Redesigning a minibinder for a hemerythrin-like protein

The target is a hemerythrin-like metal-binding protein from Betaproteobacteria: MPITRWNTDLSVGVEKLDTDHQQLIATMNTVFDALLQGNSASTARKALLTLQEYVNDHFLREEKWMLKNAYVELDRHKQEHDALRQHVARLLELPQHSDDQLAVEMLVVLRDWLLGHIARSDRAAAH

The starting minibinder: NEELTEEEREEKRRFFRRLFRFIKGDARERVEIYERRGRDGGNENFIEFLEDLINALRALYEFLKNKGYSPEELDEVEKLIREREELLAEFRRR

The predicted pose of the binder on its target:
């Protein structure tokens, strides 16, 4: 059951970045389903570790593309990327969370960041 | 007996507030995305989002009910479902 569904209105105009955003959305939906079905324990931690790796890979591709295309807001995007990277690291450093609480915190952070990031993103200069 | 400590009750309330806030979603943020991006079928995508949100809220209601959350918390979820159903009906008329 999707809490967030991909559609073309969420596109930032770069297929590889859109694919990465679709993966983040899929991660949110997986964690959300696991939480409501009572299977959040191992799912949330695995998803968080995967998210950490994926966020790093996604940000490198986005920043590389922005640099190649002389994207004028590259510095702002790097700052937003750094903020999410720091949030993910903080969640991983909190071993006292129950798995359900970890899942909810992960969902809140990821949804707020991703939708806010997309809302503030201009289409790439290349269109 | 299922007596909860004060710490356990507070943990349940924090969990409800966080999960409800998450599912409540940012309908305004989503509308902002759709309006800013300028798109064909923007109403259809927002309608689909509202349908998914309503389904998620119904699932949240059953989850909380099965976990023994308060009638007040269940009423909050039910009220939001009605509000989103009204919004969905409004967008379908556009």
């Amino acid at each position: 059951m999707p809490i967030t569904r991909w559609n073309t209105d969420l596109s930032v105009g770069v297929e590889k970045l859109d694919t990465d955003h679709q993966q983040l959305i899929a991660t949110m939906n997986t964690v959300f389903d696991a939480l409501l079905q009572g299977n959040s324990a191992s799912t949330a931690r695995k998803a968080l570790l995967t998210l950490q790796e994926y966020v790093n890979d996604h940000f490198l591709r986005e920043e590389k593309w922005m640099l190649k295309n002389a994207y004028v807001e590259l510095d702002r995007h790097k700052q937003e990327h750094d903020a999410l990277r720091q949030h993910v690291a903080r969640l991983l450093e909190l071993p006292q969370h129950s798995d359900d609480q970890l899942a909810v915190e992960m969902l809140v952070v990821l949804r707020d960041w991703l939708l806010g990031h997309i809302a503030r993103s201009d289409r790439a200069a290349a269109h | 007996n299922e007596e909860l400590t004060e710490e356990e009750r507070e943990e349940k309330r924090r969990f409800f507030r966080r999960l409800f806030r998450f599912i409540k979603g940012d309908a305004r943020e989503r509308v902002e995305i759709y309006e800013r991006r300028g798109r064909d079928g923007g109403n259809e995508n927002f309608i689909e989002f509202l349908e998914d949100l309503i389904n998620a809220l119904r699932a949240l209601y059953e989850f909380l009910k099965n976990k023994g959350y308060s009638p007040e918390e269940l009423d909050e979820v039910e009220k939001l479902i009605r509000e989103r159903e009204e919004l969905l009906a409004e967008f379908r008329r556009r």

None of these binders has been made or tested, and all structures and binding effects are computed.

The first variant is G25K+R30M. In the binder's first helix, Gly25 grazes the target's Arg111 and Arg30 rests on its Leu115. The pair is predicted to be deleterious, so the starting sequence remains the working design. Met30 keeps the Leu115 contact, but Lys25 only brushes the target's Asp112, and some packing elsewhere disappears, perhaps explaining the loss.

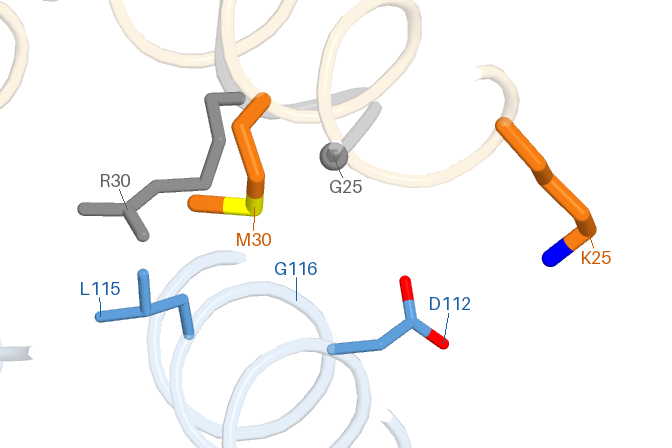
G25K and R30M near the target's Asp112 and Leu115, with the old binder overlaid, old side chains gray, new ones orange and target residues blue. Each close-up shows one of several predicted models, with close polar atoms joined by dashes; the text counts only contacts that most of the models share.

Next is E11Y+F22Q+N55F. Glu11 and Asn55 hardly reach the target, while Phe22 nestles among its Ile3, Phe32, Leu107, Val108 and Arg111. The model makes this variant far less likely to bind. Phe55 gains the target's Met1, but Tyr11 and Gln22 hold nothing steadily and the binder shifts. Polar glutamine is probably a poor filler for that greasy pocket.

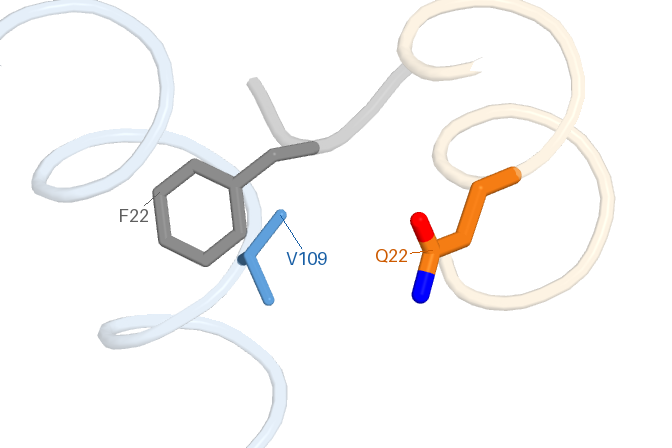
F22Q near the target's Val109, with the old binder overlaid.

F15R+F63W changes Phe15, which lies on the target's Leu35, Asp100 and Val104, and second-helix Phe63, which covers its Leu36. The predicted effect is neutral, and neither swap is kept. Arg15 lets go of Leu35 while the larger Trp63 picks it up, so one may compensate for the other.

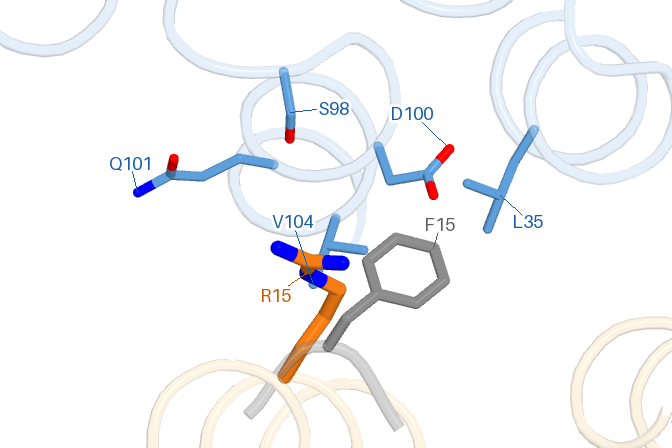
F15R beside the target's Leu35, Asp100 and Val104.

In D26L+N45H, Asp26 gives up a salt bridge to the target's Arg111, and Asn45 is hydrogen-bonded to its Asn7 and Asp9. This is predicted to be beneficial and becomes the working design. His45 preserves both bonds, while Leu26 packs against the target's Ile3 and Arg111. Nonpolar packing may be worth more here than the charge pair, though the swaps arrive together.

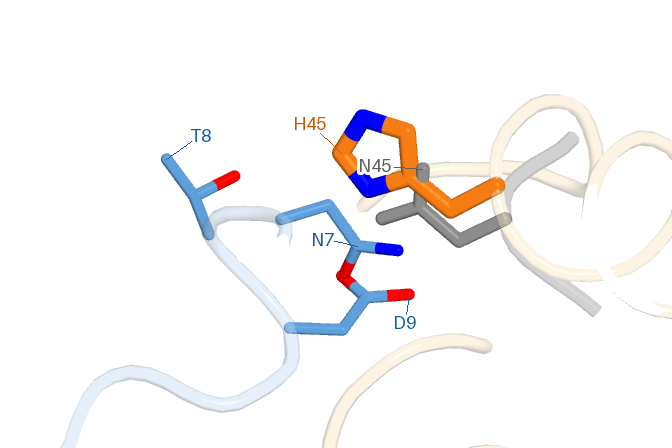
N45H beside the target's Asn7, Thr8 and Asp9.

R30I+R36E+F63I follows. Arg30 now hydrogen-bonds to the target's Thr4, Arg36 sits near its similarly charged Arg123, and Phe63 covers its Leu36. The combination is expected to hurt and is dropped. Glu36 forms a salt bridge with Arg123 and Ile63 retains Leu36, but Ile30 makes only glancing contact, a cost the new bridge may not repay.

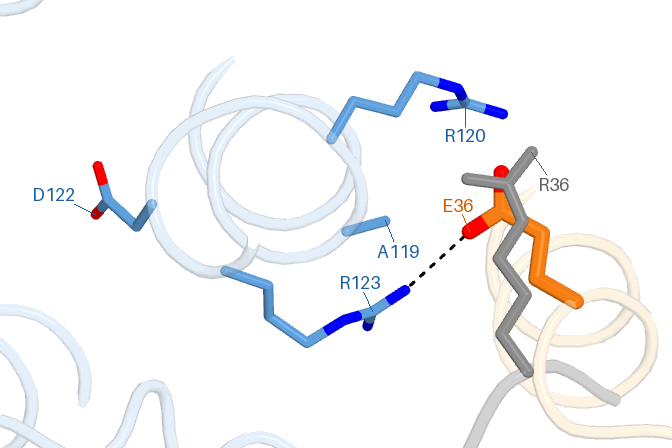
R36E near the target's Asp122 and Arg123.

L19F+F22R+E48L alters Leu19, on the target's Leu35 and Val104, along with Phe22 in its pocket and Glu48, paired with the target's Arg5. A large loss is predicted. The binder slides, Phe19 lands on the target's Glu105 and Val109, and Arg22 and Leu48 make little contact. Removing Phe22 again accompanies a displaced binder, suggesting that the ring is an anchor.

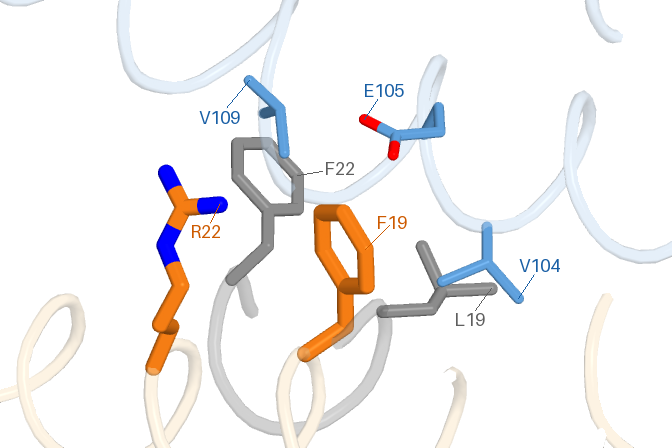
F22R and L19F near the target's Val104, Glu105 and Val109, with the old binder overlaid.

G25K+R30M+E48Q revisits an earlier pair. Gly25 skims the target's Arg111, Arg30 bonds to its Thr4, and Glu48 pairs with its Arg5. The result is a predicted gain, and all three swaps join the working design. Lys25 now forms a salt bridge with the target's Asp112 despite the positive Arg111 nearby, Met30 packs on its Leu10 and Leu115, and Gln48 largely releases Arg5. The reversal could come from E48Q or from the Leu26 and His45 now present.

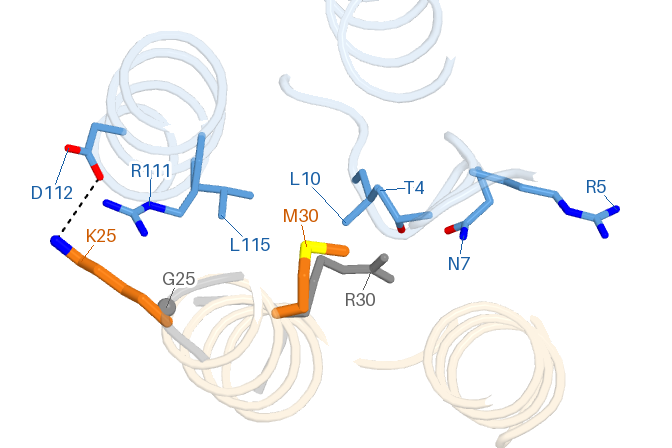
G25K and R30M among the target's Leu10, Arg111, Asp112 and Leu115.

R36Q+R37F+A59L replaces two arginines that pair with the target's Asp122, plus Ala59 on its Met1. Arg37 also hydrogen-bonds to the target's backbone at Asp9, Ser11 and Ile118. Predicted binding is about the same, so the working design stands. Gln36 loses contact, Leu59 keeps Met1, and Phe37 settles on the target's Asp9 and Leu10, perhaps substituting packing for polar bonds.

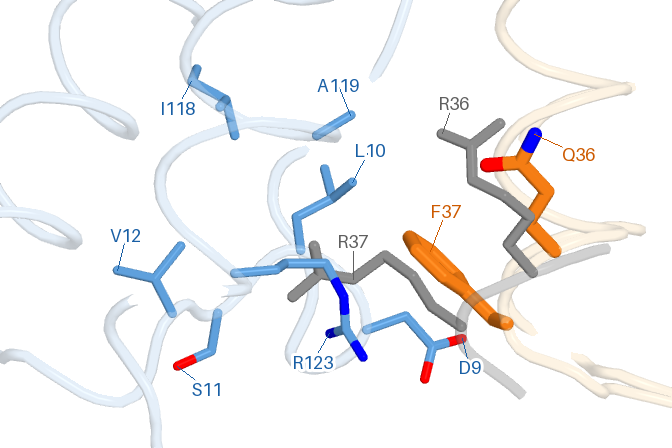
R36Q and R37F near the target's Asp9, Leu10 and Ile118.

E2P+Y34L involves Glu2, away from the interface, and Tyr34, which bonds to the target's Asn7 and leans on its Asp9 and Leu10. The model finds it neutral, and it is set aside. Pro2 stays clear and Leu34 holds only Leu10, so the tyrosine's hydrogen bond looks dispensable.

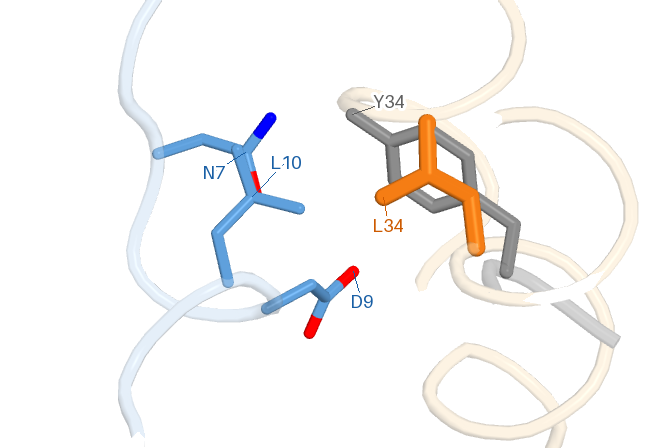
Y34L beside the target's Asn7, Asp9 and Leu10.

In R18Q+A59M+F63L, Arg18 starts on the target's Val104 and Val108, paired with its Glu105, while Ala59 and Phe63 touch its Met1 and Leu36. These swaps are expected neither to help nor hurt, and are not kept. Gln18 bonds to the target's Gln101, Met59 spans Met1 and Leu36, and Leu63 stays on Leu36, possibly offsetting the lost bridge.

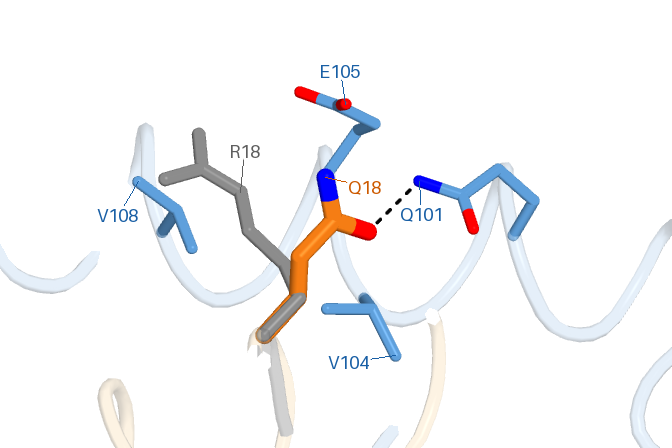
R18Q near the target's Gln101, Val104, Glu105 and Val108.

L53I+F91Y changes Leu53, just within reach of the target's Ile3, and Phe91, off the interface in the third helix. Predicted to be neutral, it is left behind. Both conservative replacements remain as peripheral as the originals.

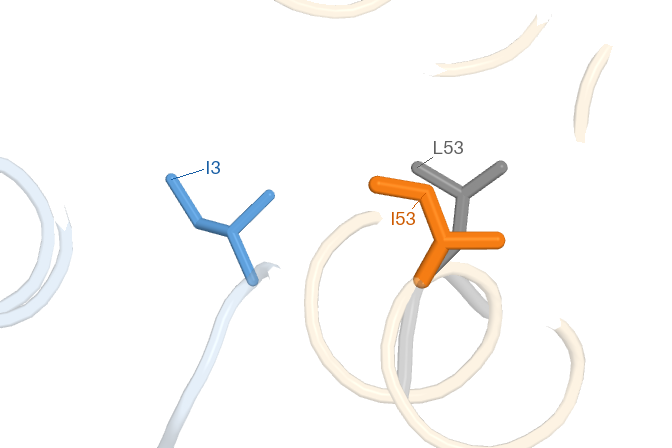
L53I near the target's Ile3.

With I23V+N66D, the old Ile23 packs on the target's Phe32 and Asn66 has no steady partner. The prediction hardly moves, and the working design stays. Asp66 also finds no partner, and the shorter Val23 only brushes Phe32, suggesting some slack at this position.

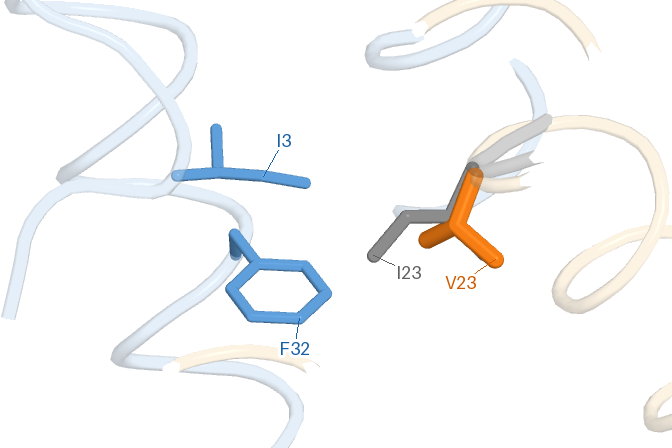
I23V near the target's Ile3 and Phe32.

N66D+K67R takes two second-helix residues with no stable target contact. It is no more likely to bind, by the model, and no less, so it is passed over. Arg67 merely grazes the target's Gly38, probably too little to matter.

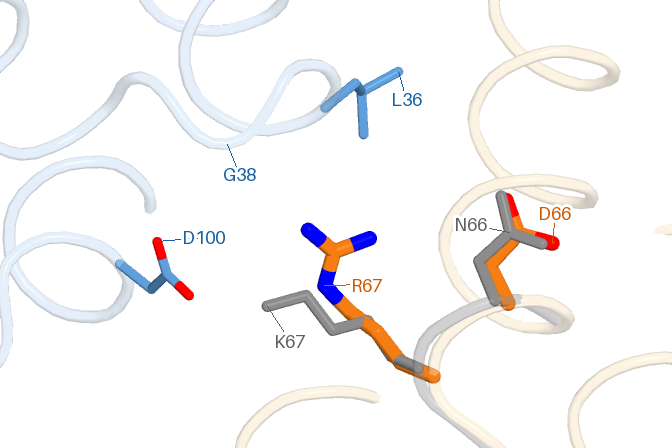
N66D and K67R near the target's Leu36, Gly38 and Asp100.

D40E+D52K+F63D changes loop residue Asp40, just touching the target's Asp9, along with Asp52, paired with its Arg5, and Phe63 on its Leu36. It is predicted to be strongly deleterious, and the model cannot place the binder reliably. There are no contacts to interpret, but a lysine facing arginine and an aspartate facing leucine are both plausible causes.

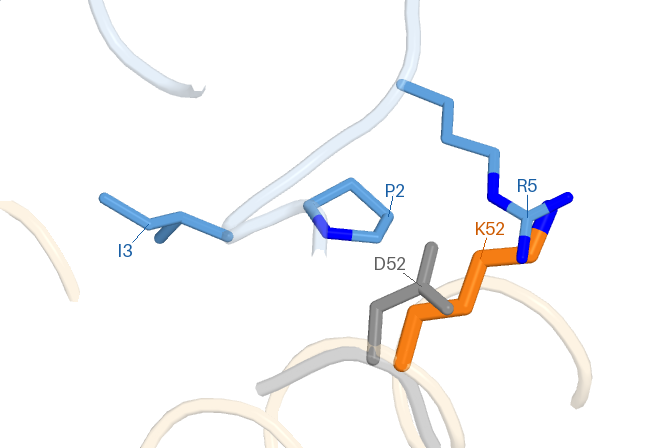
D52K near the target's Pro2, Ile3 and Arg5, with the variant laid onto the earlier pose.

Y34L+F46I again replaces Tyr34, which meets the target's Asn7, Asp9 and Leu10, this time alongside the noncontacting Phe46. No real change is predicted, and neither swap carries forward. Ile46 stays off the target and Leu34 again keeps just Leu10, which appears sufficient.

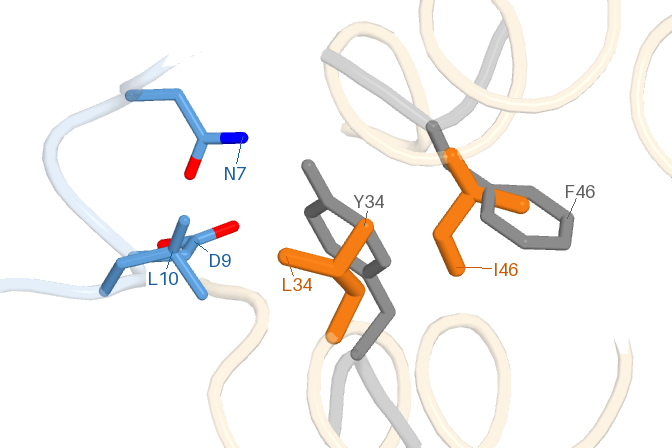
Y34L and F46I, with the target's Asn7, Asp9 and Leu10.

In E11R+L26E, Glu11 begins hydrogen-bonded to the target's Gln101, and Leu26 lies across its Ile3, Arg111 and Leu115. The swaps are expected to hurt and are discarded. Arg11 loses contact, while Glu26 bonds to the target's Thr4 and pairs with Arg111 but abandons Ile3 and Leu115. That fits a preference for nonpolar packing at 26, although E11R may contribute.

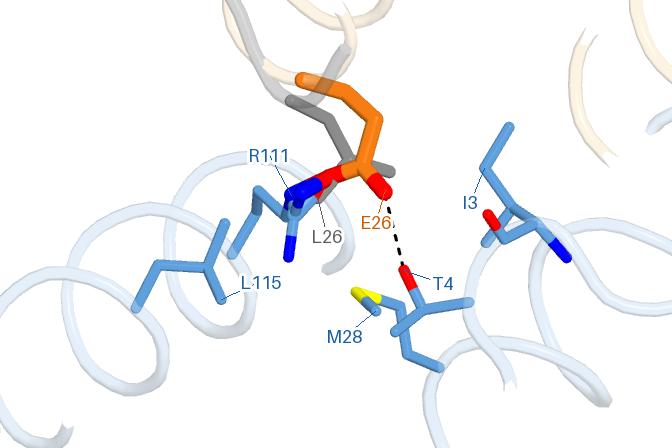
L26E among the target's Ile3, Thr4, Arg111 and Leu115.

N55D+A59G+F63M acts on Asn55 and Ala59, both against the target's Met1, and Phe63 on its Leu36. The predicted outcome is neutral, leaving the working design intact. Asp55 and Gly59 mostly release Met1, while Met63 still covers Leu36. The target's first residue seems to offer little grip.

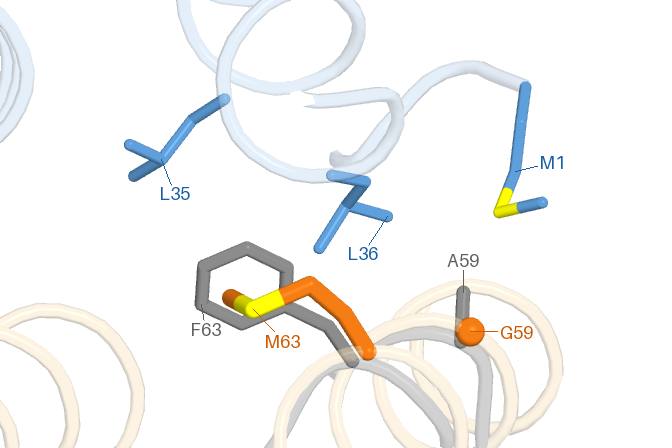
A59G and F63M near the target's Met1, Leu35 and Leu36.

A59S+R84Q+E86R combines Ala59, on the target's Met1, with two third-helix residues outside the interface. The model sees no gain or loss, and the swaps are not adopted. Gln84 and Arg86 remain distant and Ser59 loses Met1, again implying that this contact is optional.

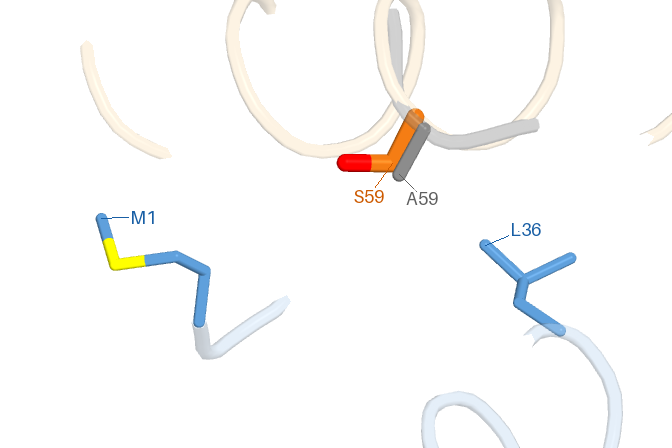
A59S near the target's Met1 and Leu36.

E11D+R37F+D52A replaces Glu11, bonded to the target's Gln101, Arg37, tied to its backbone and Asp122, and Asp52, paired with its Arg5. This variant is less likely to bind, by the model, and is dropped. All three new residues make faint contact at most. R37F was tolerated in other company, which casts suspicion on the other two swaps, although Phe37 also packs less here.

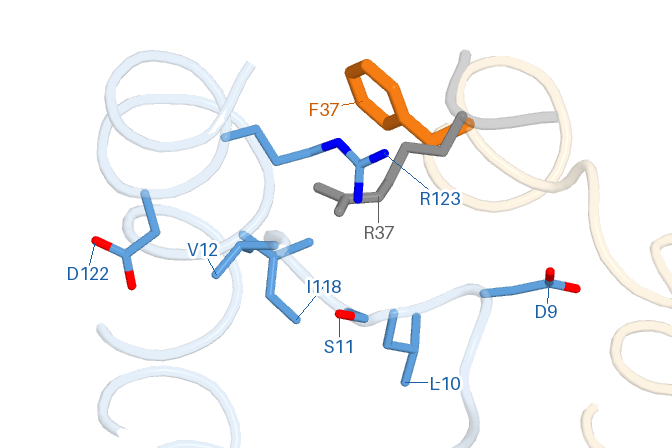
R37F near the target's Asp9, Leu10, Ile118 and Asp122.

The best design carries G25K+D26L+R30M+N45H+E48Q. It is predicted to be far more likely to bind than the start, with a confidently modelled interface.

Its sequence is: NEELTEEEREEKRRFFRRLFRFIKKLAREMVEIYERRGRDGGNEHFIQFLEDLINALRALYEFLKNKGYSPEELDEVEKLIREREELLAEFRRR

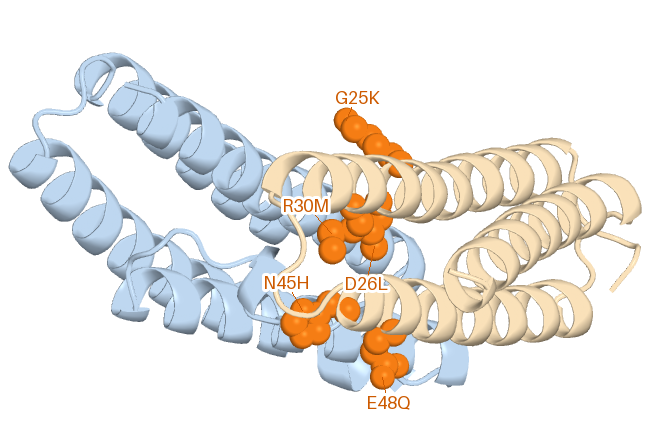
The final complex, with the target pale blue, the binder pale orange and the changed side chains as orange spheres.

The predictions favor a nonpolar stripe along the binder's first helix. Phe22 appears to anchor it among the target's Ile3, Met28, Leu107 and Val108, with Phe15 and Leu19 on the target's Leu35 and Val104, and Leu26 and Met30 extending toward its Leu115. In the second helix, position 63 suits a sizable nonpolar side chain over the target's Leu36, with tryptophan, leucine and methionine all appearing in neutral variants.

Around that stripe, the model favors designs with Lys25 facing the target's Asp112, His45 at its Asn7 and Asp9, Asp52 at its Arg5, and Glu11 at its Gln101, though no single swap isolates these. Binder positions 18, 34, 36 and 59 look forgiving. The predictions argue against polar or charged residues at 22, and against acids at 26 or 63. A new salt bridge is no guarantee of a predicted gain, especially when it costs nonpolar packing.